User: The target is a DUF1203 domain-containing protein from Betaproteobacteria. Its site mixes aromatic and aliphatic side chains with charged groups and exposed backbone. How does a minibinder cover the greasy parts without leaving polar groups short of partners?

Target: MPAYRIIPIDPDFVARARAGRDDQGQLVEHHIAAGGEPLRDQLRRACAGERIILASYCPFESTGPYREYGPVFVSSELPAPAVPAWLPWEGDTPYLGRQIVVRGYSDEERIVDAYVSSRDQADADIARLFAQPDIRFILMRFAAWGCYALRLERQEPPEPAGSGG

Starting binder: SKMSKKAAKLLKELIEYLKKGEIEKAKKLMKKMIKDGYFDSNVQMHLVMIIGDDEDSYKRFQEVKRSV

Folding the sequences together gives this model.
């Protein structure tokens, strides 16, 4: 088991975007994919000609200086896939590229620490971040424009040993 | 649709040239796309989202962009 679990993009956001409005309450944009656009709800790259939605997503719950909105592509109509156990590095057109920004956030949604990780470094860098007790979750971001890629939380057992009724 | 089917097809071809390192073909195609009105901010946004985390392809895009 990896040190992390993958948290899917908020399904309520995806439903709102498909209904036409994003997290800023603005009309979403409809685009035709060239092929390779990262689909956040599918954790894959789009096929050429696929209909996709551009919408503003906020992965934060609280106000504060680190809160931000950013552009994401999502699919127009596909159901959410099973959440993978391992980061989606594999495949002919993998969702994650050769480099990724990895930001560790506190409970207060402040950046605590970060790496620019290669594919080979990412698991170790994520483990280093989750070894810091102040880090509650990780956001991974595509490097050039810093757009949301996915969210990670610590891998937790289903129940702690010795939790009694 | 903000990016048309025609623009998407041309962008796919441009990205293939950038990935393969075919710089002169990429320059020629980008110049034609600009001239014909098929290289705007929407096309650039798609391009960056597609190749922005591939250092080699993105560096080639910047080289081509500087030359046009």
């Amino acid at each position: 088991m990896p040190a992390y679990r993958i948290i899917p993009i908020d399904p309520d956001f995806v439903a709102r975007a498909r209904a036409g409005r994003d997290d800023q309450g603005q009309l979403v944009e409809h685009h035709i994919a060239a092929g390779g656009e990262p689909l956040r709800d599918q954790l894959r790259r789009a096929c050429a000609g696929e209909r996709i939605i551009l919408a503003s997503y906020c992965p934060f719950e609280s106000t504060g200086p680190y809160r931000e909105y950013g552009p994401v592509f999502v699919s127009s109509e596909l159901p959410a896939p099973a959440v993978p156990a391992w980061l989606p590095w594999e495949g002919d057109t993998p969702y994650l590229g050769r480099q990724i920004v990895v930001r560790g956030y506190s409970d207060e949604e402040r950046i605590v620490d970060a790496y620019v990780s290669s594919r080979d470094q990412a698991d170790a860098d994520i483990a280093r971040l989750f070894a810091q007790p102040d880090i509650r979750f990780i956001l991974m971001r595509f490097a050039a424009w810093g757009c949301y890629a996915l969210r990670l939380e610590r891998q937790e057992p289903p129940e702690p040993a010795g939790s009694g009724g | 649709s903000k990016m048309s089917k025609k623009a998407a097809k041309l962008l796919k071809e441009l990205i293939e040239y950038l990935k393969k390192g075919e710089i002169e073909k990429a320059k020629k195609l980008m110049k034609k796309m600009i001239k014909d009105g098929y290289f705007d901010s929407n096309v650039q946004m798609h391009l960056v989202m597609i190749i922005g985390d591939d250092e080699d392809s993105y560096k080639r895009f910047q080289e081509v962009k500087r030359s046009v």

Reply: That depends on matching shape and chemistry at each position. All structures and effects on binding here come from computational prediction, not measurement.

User: Each round modifies the best design so far, the template. What happens with binder Leu11 to Phe and Lys12 to Arg?

Reply: The modelled interface deteriorates. In the template, these first-helix residues rest on target Ala34 and Ala48, respectively. The variant has no reliable pose, so crowding by the larger side chains is only a guess.

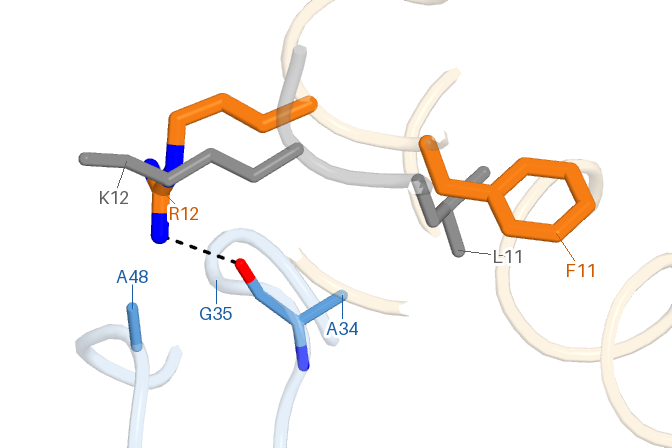
Leu11 to Phe and Lys12 to Arg near target Ala34 and Ala48, with old side chains gray, new ones orange and target residues blue. Each close-up shows one of several predicted models, with close polar atoms joined by dashes; the description keeps to bonds found in a majority of the models.

User: And Lys2 to Tyr with Ile50 to Tyr?

Reply: The predicted effect is negative. Binder Lys2 lies along target Glu29 and His31, while Ile50, in the third helix, meets target Gly36 and Glu37. The variant cannot be placed confidently, and neither tyrosine can be blamed alone.

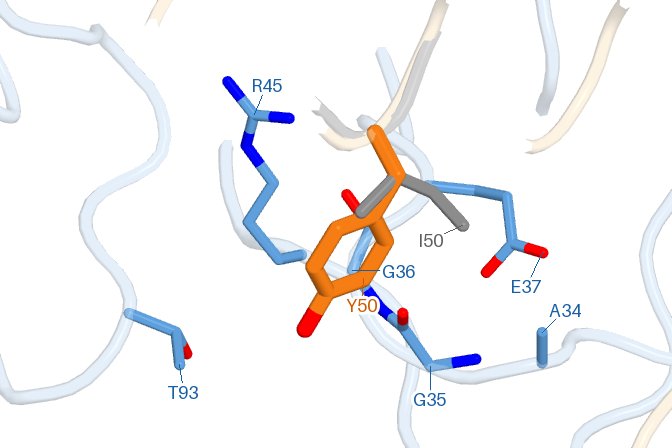
Ile50 to Tyr, overlaid on the earlier pose, near target Gly36, Glu37 and Arg45.

User: What about Ala8 to Phe?

Reply: It is computed to be unfavorable. This first-helix alanine sits against target Ala34, and with phenylalanine the binding mode becomes uncertain. A space suited to a methyl group may not admit a ring.

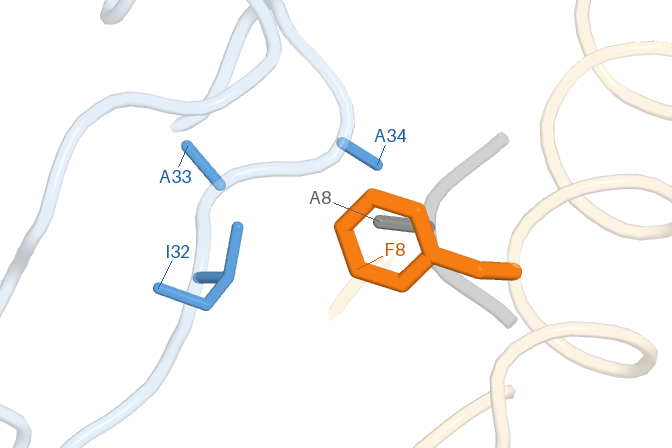
Ala8 to Phe beside target Ile32, Ala33 and Ala34.

User: Lys12 to Phe with Met49 to Tyr?

Reply: The modelled interface deteriorates. Binder Lys12 touches target Ala48, and Met49, in the third helix, reaches target Pro71 and Phe73. Rigid rings may fit less well than flexible chains, but there is no dependable pose to show it.

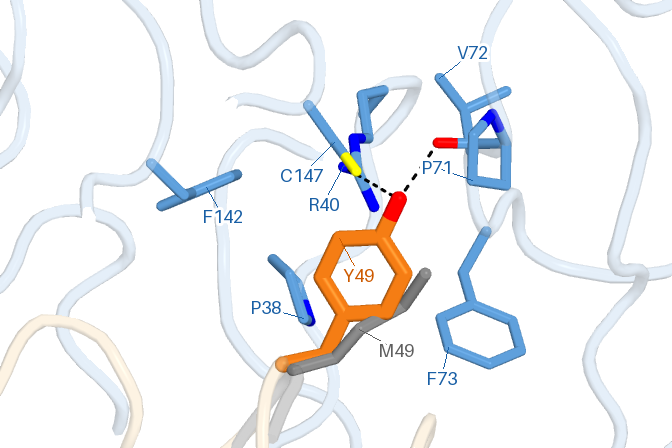
Met49 to Tyr among target Arg40, Pro71 and Phe73.

User: His46 to Gln with Val48 to Ile?

Reply: This third-helix pair has a negative predicted effect. Binder His46 hydrogen-bonds to target His31 and Glu37 and leans on Phe73, while binder Val48 meets target Trp145. Glutamine may not reproduce the ring's combined bonding and packing, though the variant's pose is uncertain and neither substitution is isolated.

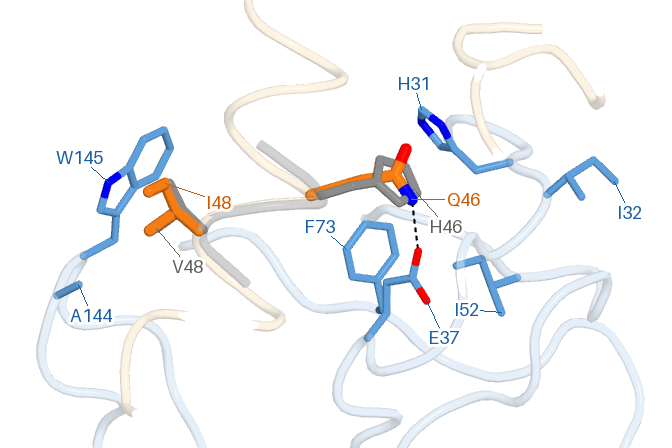
His46 to Gln and Val48 to Ile near target His31, Glu37, Phe73 and Trp145.

User: Met49 to Gln with Tyr58 to Arg?

Reply: The modelled interface improves, and both substitutions enter the template. Gln49 keeps methionine's contact with target Phe73 and its backbone hydrogen bond to target Arg45, and adds a hydrogen bond to target Arg40. An amide plausibly suits this partly polar pocket. In the fourth helix, Tyr58 rests on target Ala144, whereas Arg58 only grazes Ala144 and Trp145. Elsewhere, binder Asp53 loses its salt bridge to target Arg45. Either substitution could contribute to the gain.

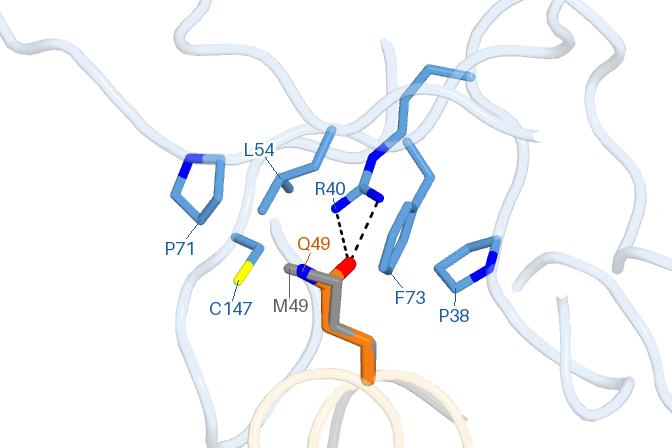
Met49 to Gln among target Pro38, Arg40, Pro71 and Phe73.

User: How about Lys12 to Leu with Asp54 to Tyr?

Reply: The predicted effect is strongly negative. Binder Lys12 touches target Ala48, and the binder's loop residue Asp54 only brushes target Arg98. The variant has no trustworthy pose, and these modest contacts do not explain so large a loss.

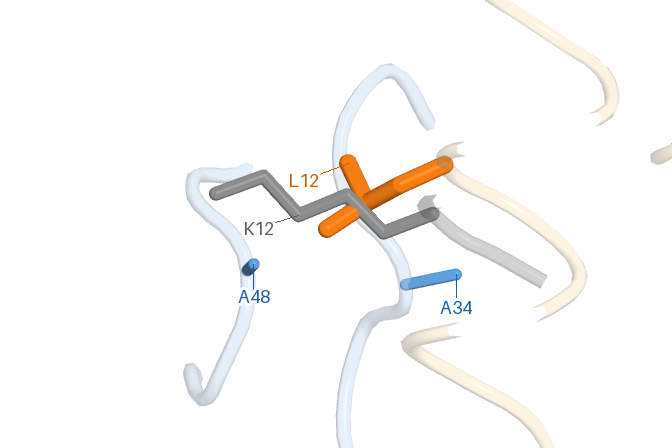
Lys12 to Leu near target Ala34 and Ala48.

User: Asn42 to Ser?

Reply: This is computed to be favorable and is carried forward. In the third helix, Asn42 lies against target His31, while Ser42 instead hydrogen-bonds to target Glu29. Binder Gln49 also gains contact with target Cys147 and a hydrogen bond to the backbone of target Pro71. The smaller side chain may let the helix settle better.

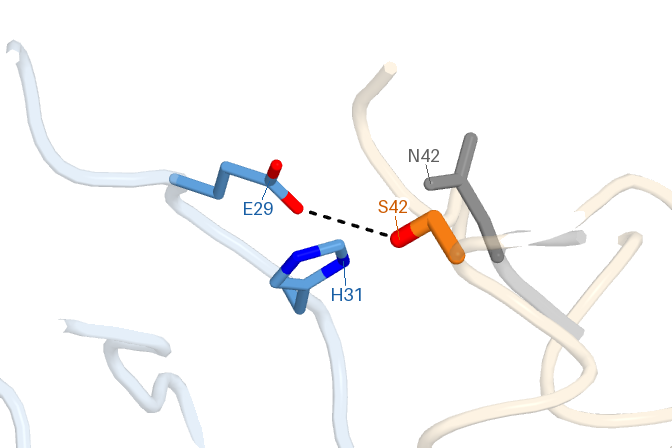
Asn42 to Ser beside target Glu29 and His31.

User: Gln49 to Tyr with Asp53 to Arg?

Reply: The modelled interface deteriorates sharply. Binder Gln49 hydrogen-bonds to target Arg40 and Pro71, and Asp53, in a binder loop, to the backbone of target Arg98 and Gln99. No convincing pose emerges for the variant. Both replacements are bulkier and one reverses a charge, which probably disrupts these bonds.

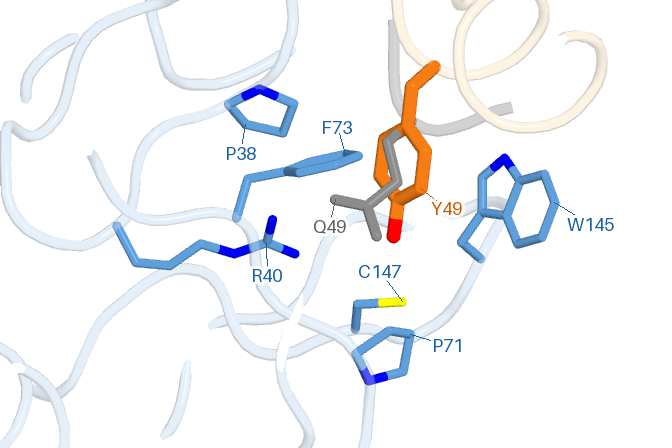
Gln49 to Tyr among target Arg40, Pro71, Phe73 and Cys147.

User: What does a round with Val48 to Ile and Gln62 to Leu give?

Reply: A positive predicted effect, so both join the template. Ile48 keeps valine's packing against target Trp145 and hydrogen-bonds to it through the binder backbone. In the fourth helix, Gln62 skims that tryptophan, while Leu62 has no consistent contact. Isoleucine's extra carbon may cover the indole better, but its share is not isolated, and it also appears in the unfavorable pairing with Gln46.

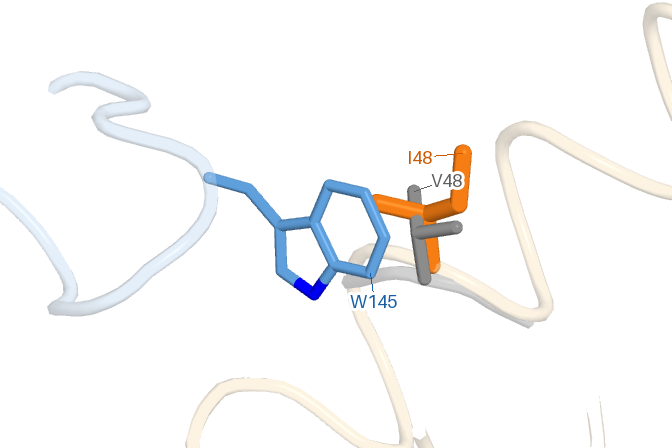
Val48 to Ile beside target Trp145.

User: Lys2 to Trp with Gln44 to Glu?

Reply: The modelled interface improves, and both are kept. In the template's N-terminal loop, Lys2 touches target His30; Trp2 spans Glu29 as well, perhaps thanks to its broad ring. Binder position 44 has no steady contact before or after, though an indirect effect is possible. The backbone bond from binder Ile48 disappears.

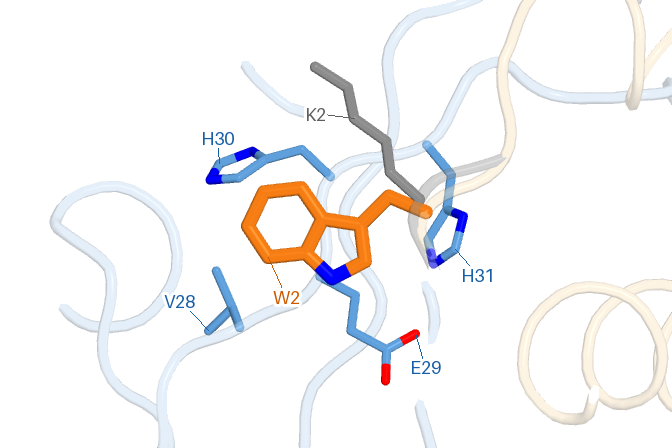
Lys2 to Trp near target Glu29, His30 and His31.

User: And Gly52 to Ile?

Reply: It is computed to be highly unfavorable. The backbone of this loop glycine hydrogen-bonds to target Trp145, and the variant cannot be positioned reliably. A branched side chain probably lacks room or resists the turn that glycine allows.

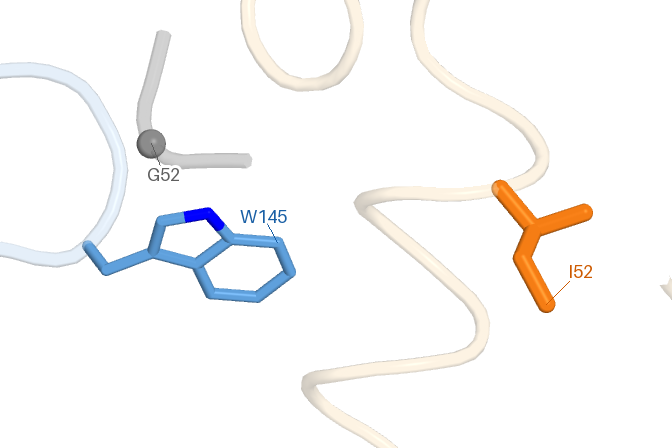
Gly52 to Ile, overlaid on the earlier pose, beside target Trp145.

User: Lys5 to Ile with Arg58 to Gln?

Reply: The predicted effect is roughly neutral, and the template stays. Either side chain at binder position 5 touches target Ile32. Arg58 now lies against target Trp145, which Gln58 only grazes, and binder Gly52 loses its bond to that residue. These losses seem tolerable or are offset.

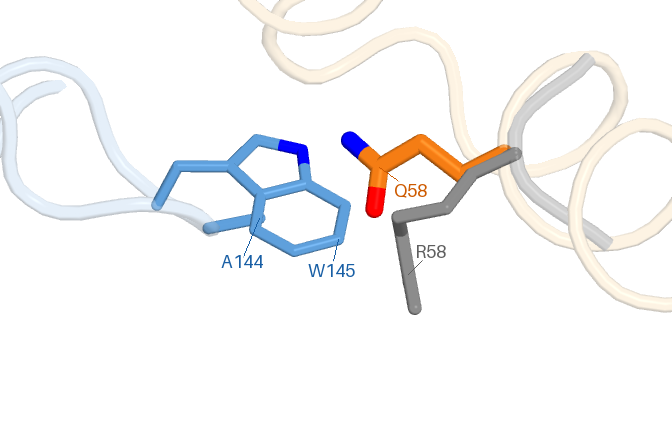
Arg58 to Gln near target Ala144 and Trp145.

User: Ile50 to Leu with Gly52 to His?

Reply: The modelled interface deteriorates greatly. Binder Ile50 covers target Gly36 and Glu37, and Gly52 bonds to target Trp145; the variant's placement is unresolved. Losing glycine could be enough, given the earlier result there, but leucine may contribute.

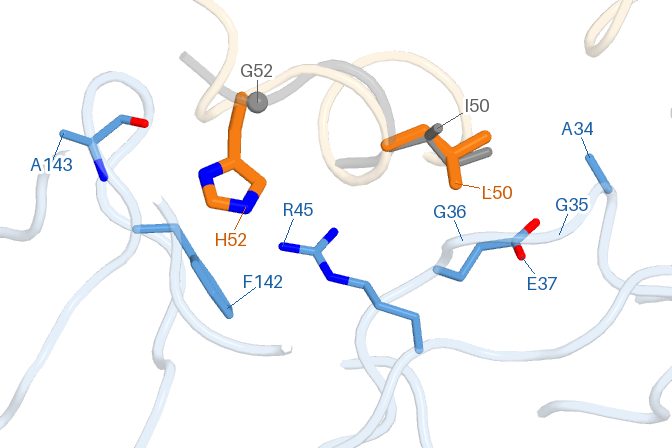
Ile50 to Leu and Gly52 to His near target Gly36, Glu37 and Ala143.

User: Ile50 to Val with Asp53 to Asn?

Reply: Together they have a large negative predicted effect. Val50 still meets target Gly36 and Glu37. Asn53 still touches target Ala143, but bonds to its backbone, whereas Asp53 bonds to that of target Gln99. Lost charge or thinner packing may matter, though the similar contacts hardly explain the size of the drop.

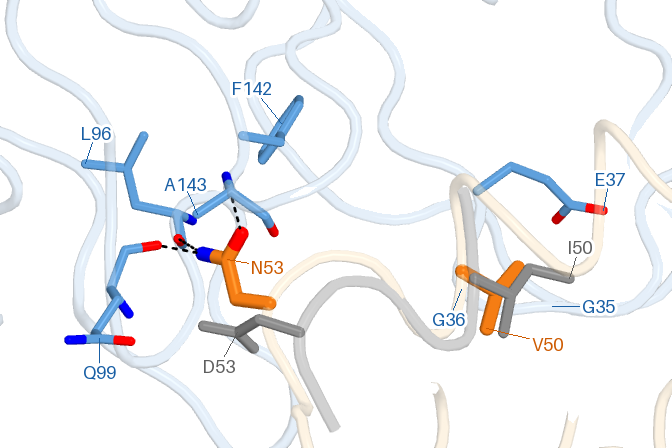
Ile50 to Val and Asp53 to Asn near target Gly36, Glu37, Gln99 and Ala143.

User: What about Met3 to Ala with Ser42 to Leu?

Reply: The pair is computed to be very unfavorable. Binder Met3 touches target His31 and Ala34 and pairs its backbone with target Ile32, while Ala3 holds no steady contact. Leu42 rests on target Glu29 and His31 but cannot supply serine's hydrogen bond. Either a loosened N-terminus or a less satisfied carboxylate could be responsible.

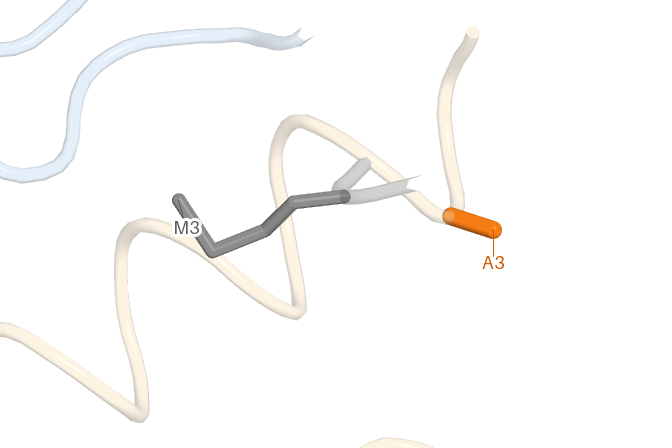
Met3 to Ala, with the old binder overlaid on the new pose and no target residue near enough to draw.

User: Ile48 to Val with Arg58 to Ala?

Reply: The modelled interface deteriorates markedly. Both smaller residues still touch target Trp145, presumably covering less of it. Farther away, binder Met3 loses its backbone pairing with target Ile32, hinting at a shifted pose. Binder Asp53 regains its salt bridge to target Arg45, which does not compensate.

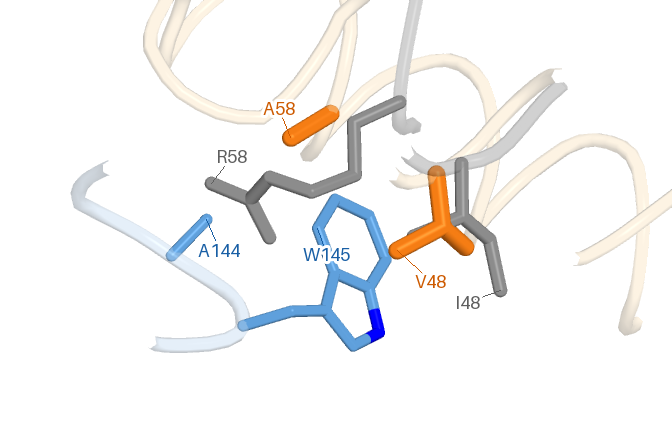
Ile48 to Val and Arg58 to Ala beside target Ala144 and Trp145.

User: Lys12 to Asp with Gln49 to Met?

Reply: The predicted effect is strongly negative. Met49 still sits against target Pro38 and Phe73 but lacks glutamine's hydrogen bonds to target Arg40 and Pro71. Binder position 12 makes only glancing contact before and after. The lost amide is the likelier cause, although the charge reversal cannot be excluded.

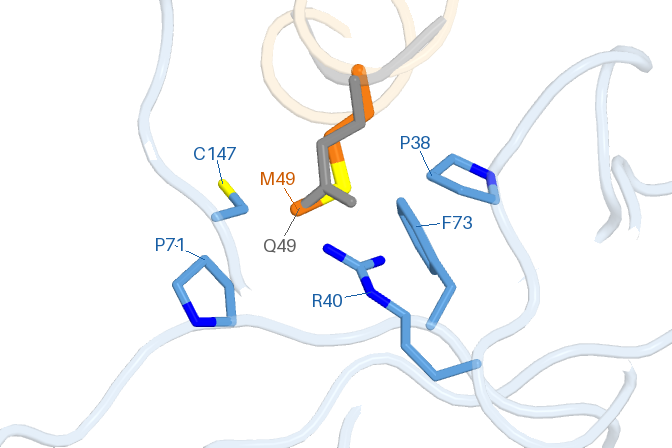
Gln49 to Met among target Pro38, Arg40, Pro71 and Phe73.

User: Which design comes out best overall?

Reply: The one carrying Lys2 to Trp, Asn42 to Ser, Gln44 to Glu, Val48 to Ile, Met49 to Gln, Tyr58 to Arg and Gln62 to Leu. Its interface is confidently modelled and predicted to be far better than the starting one.

Final binder: SWMSKKAAKLLKELIEYLKKGEIEKAKKLMKKMIKDGYFDSSVEMHLIQIIGDDEDSRKRFLEVKRSV

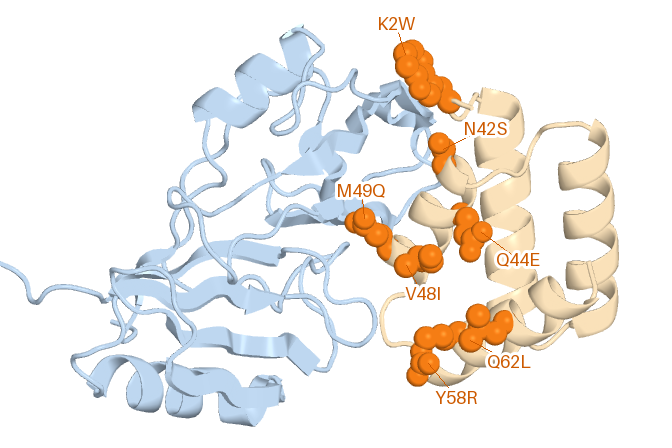
The final complex, with the target pale blue, the binder pale orange and side chains that differ from the start as orange spheres.

User: So what does this target want from a binder?

Reply: The predictions favor a third helix that combines packing with well-placed polar groups. That means a small hydroxyl at binder position 42 for target Glu29, histidine at 46 for target His31 and Glu37, and glutamine at 49 for target Arg40 and the Pro71 backbone. Around these, binder Met45, Ile48 and Ile50 give hydrophobic cover to target Leu54, Trp145 and Gly36, respectively.

On one flank, the favored design lays Trp2 and Met3 along the target strand around His30 and keeps position 8 small. On the other, it has Gly52 and Asp53 in the loop and a long side chain at 58 near target Trp145.

The predictions argue against aromatic rings at binder positions 8 and 49, bulk at 52, and trimming Met3 or the residues around target Trp145. Only the preferences at 8, 42 and 52 rest on single substitutions; the others are inferred from paired substitutions and modelled contacts.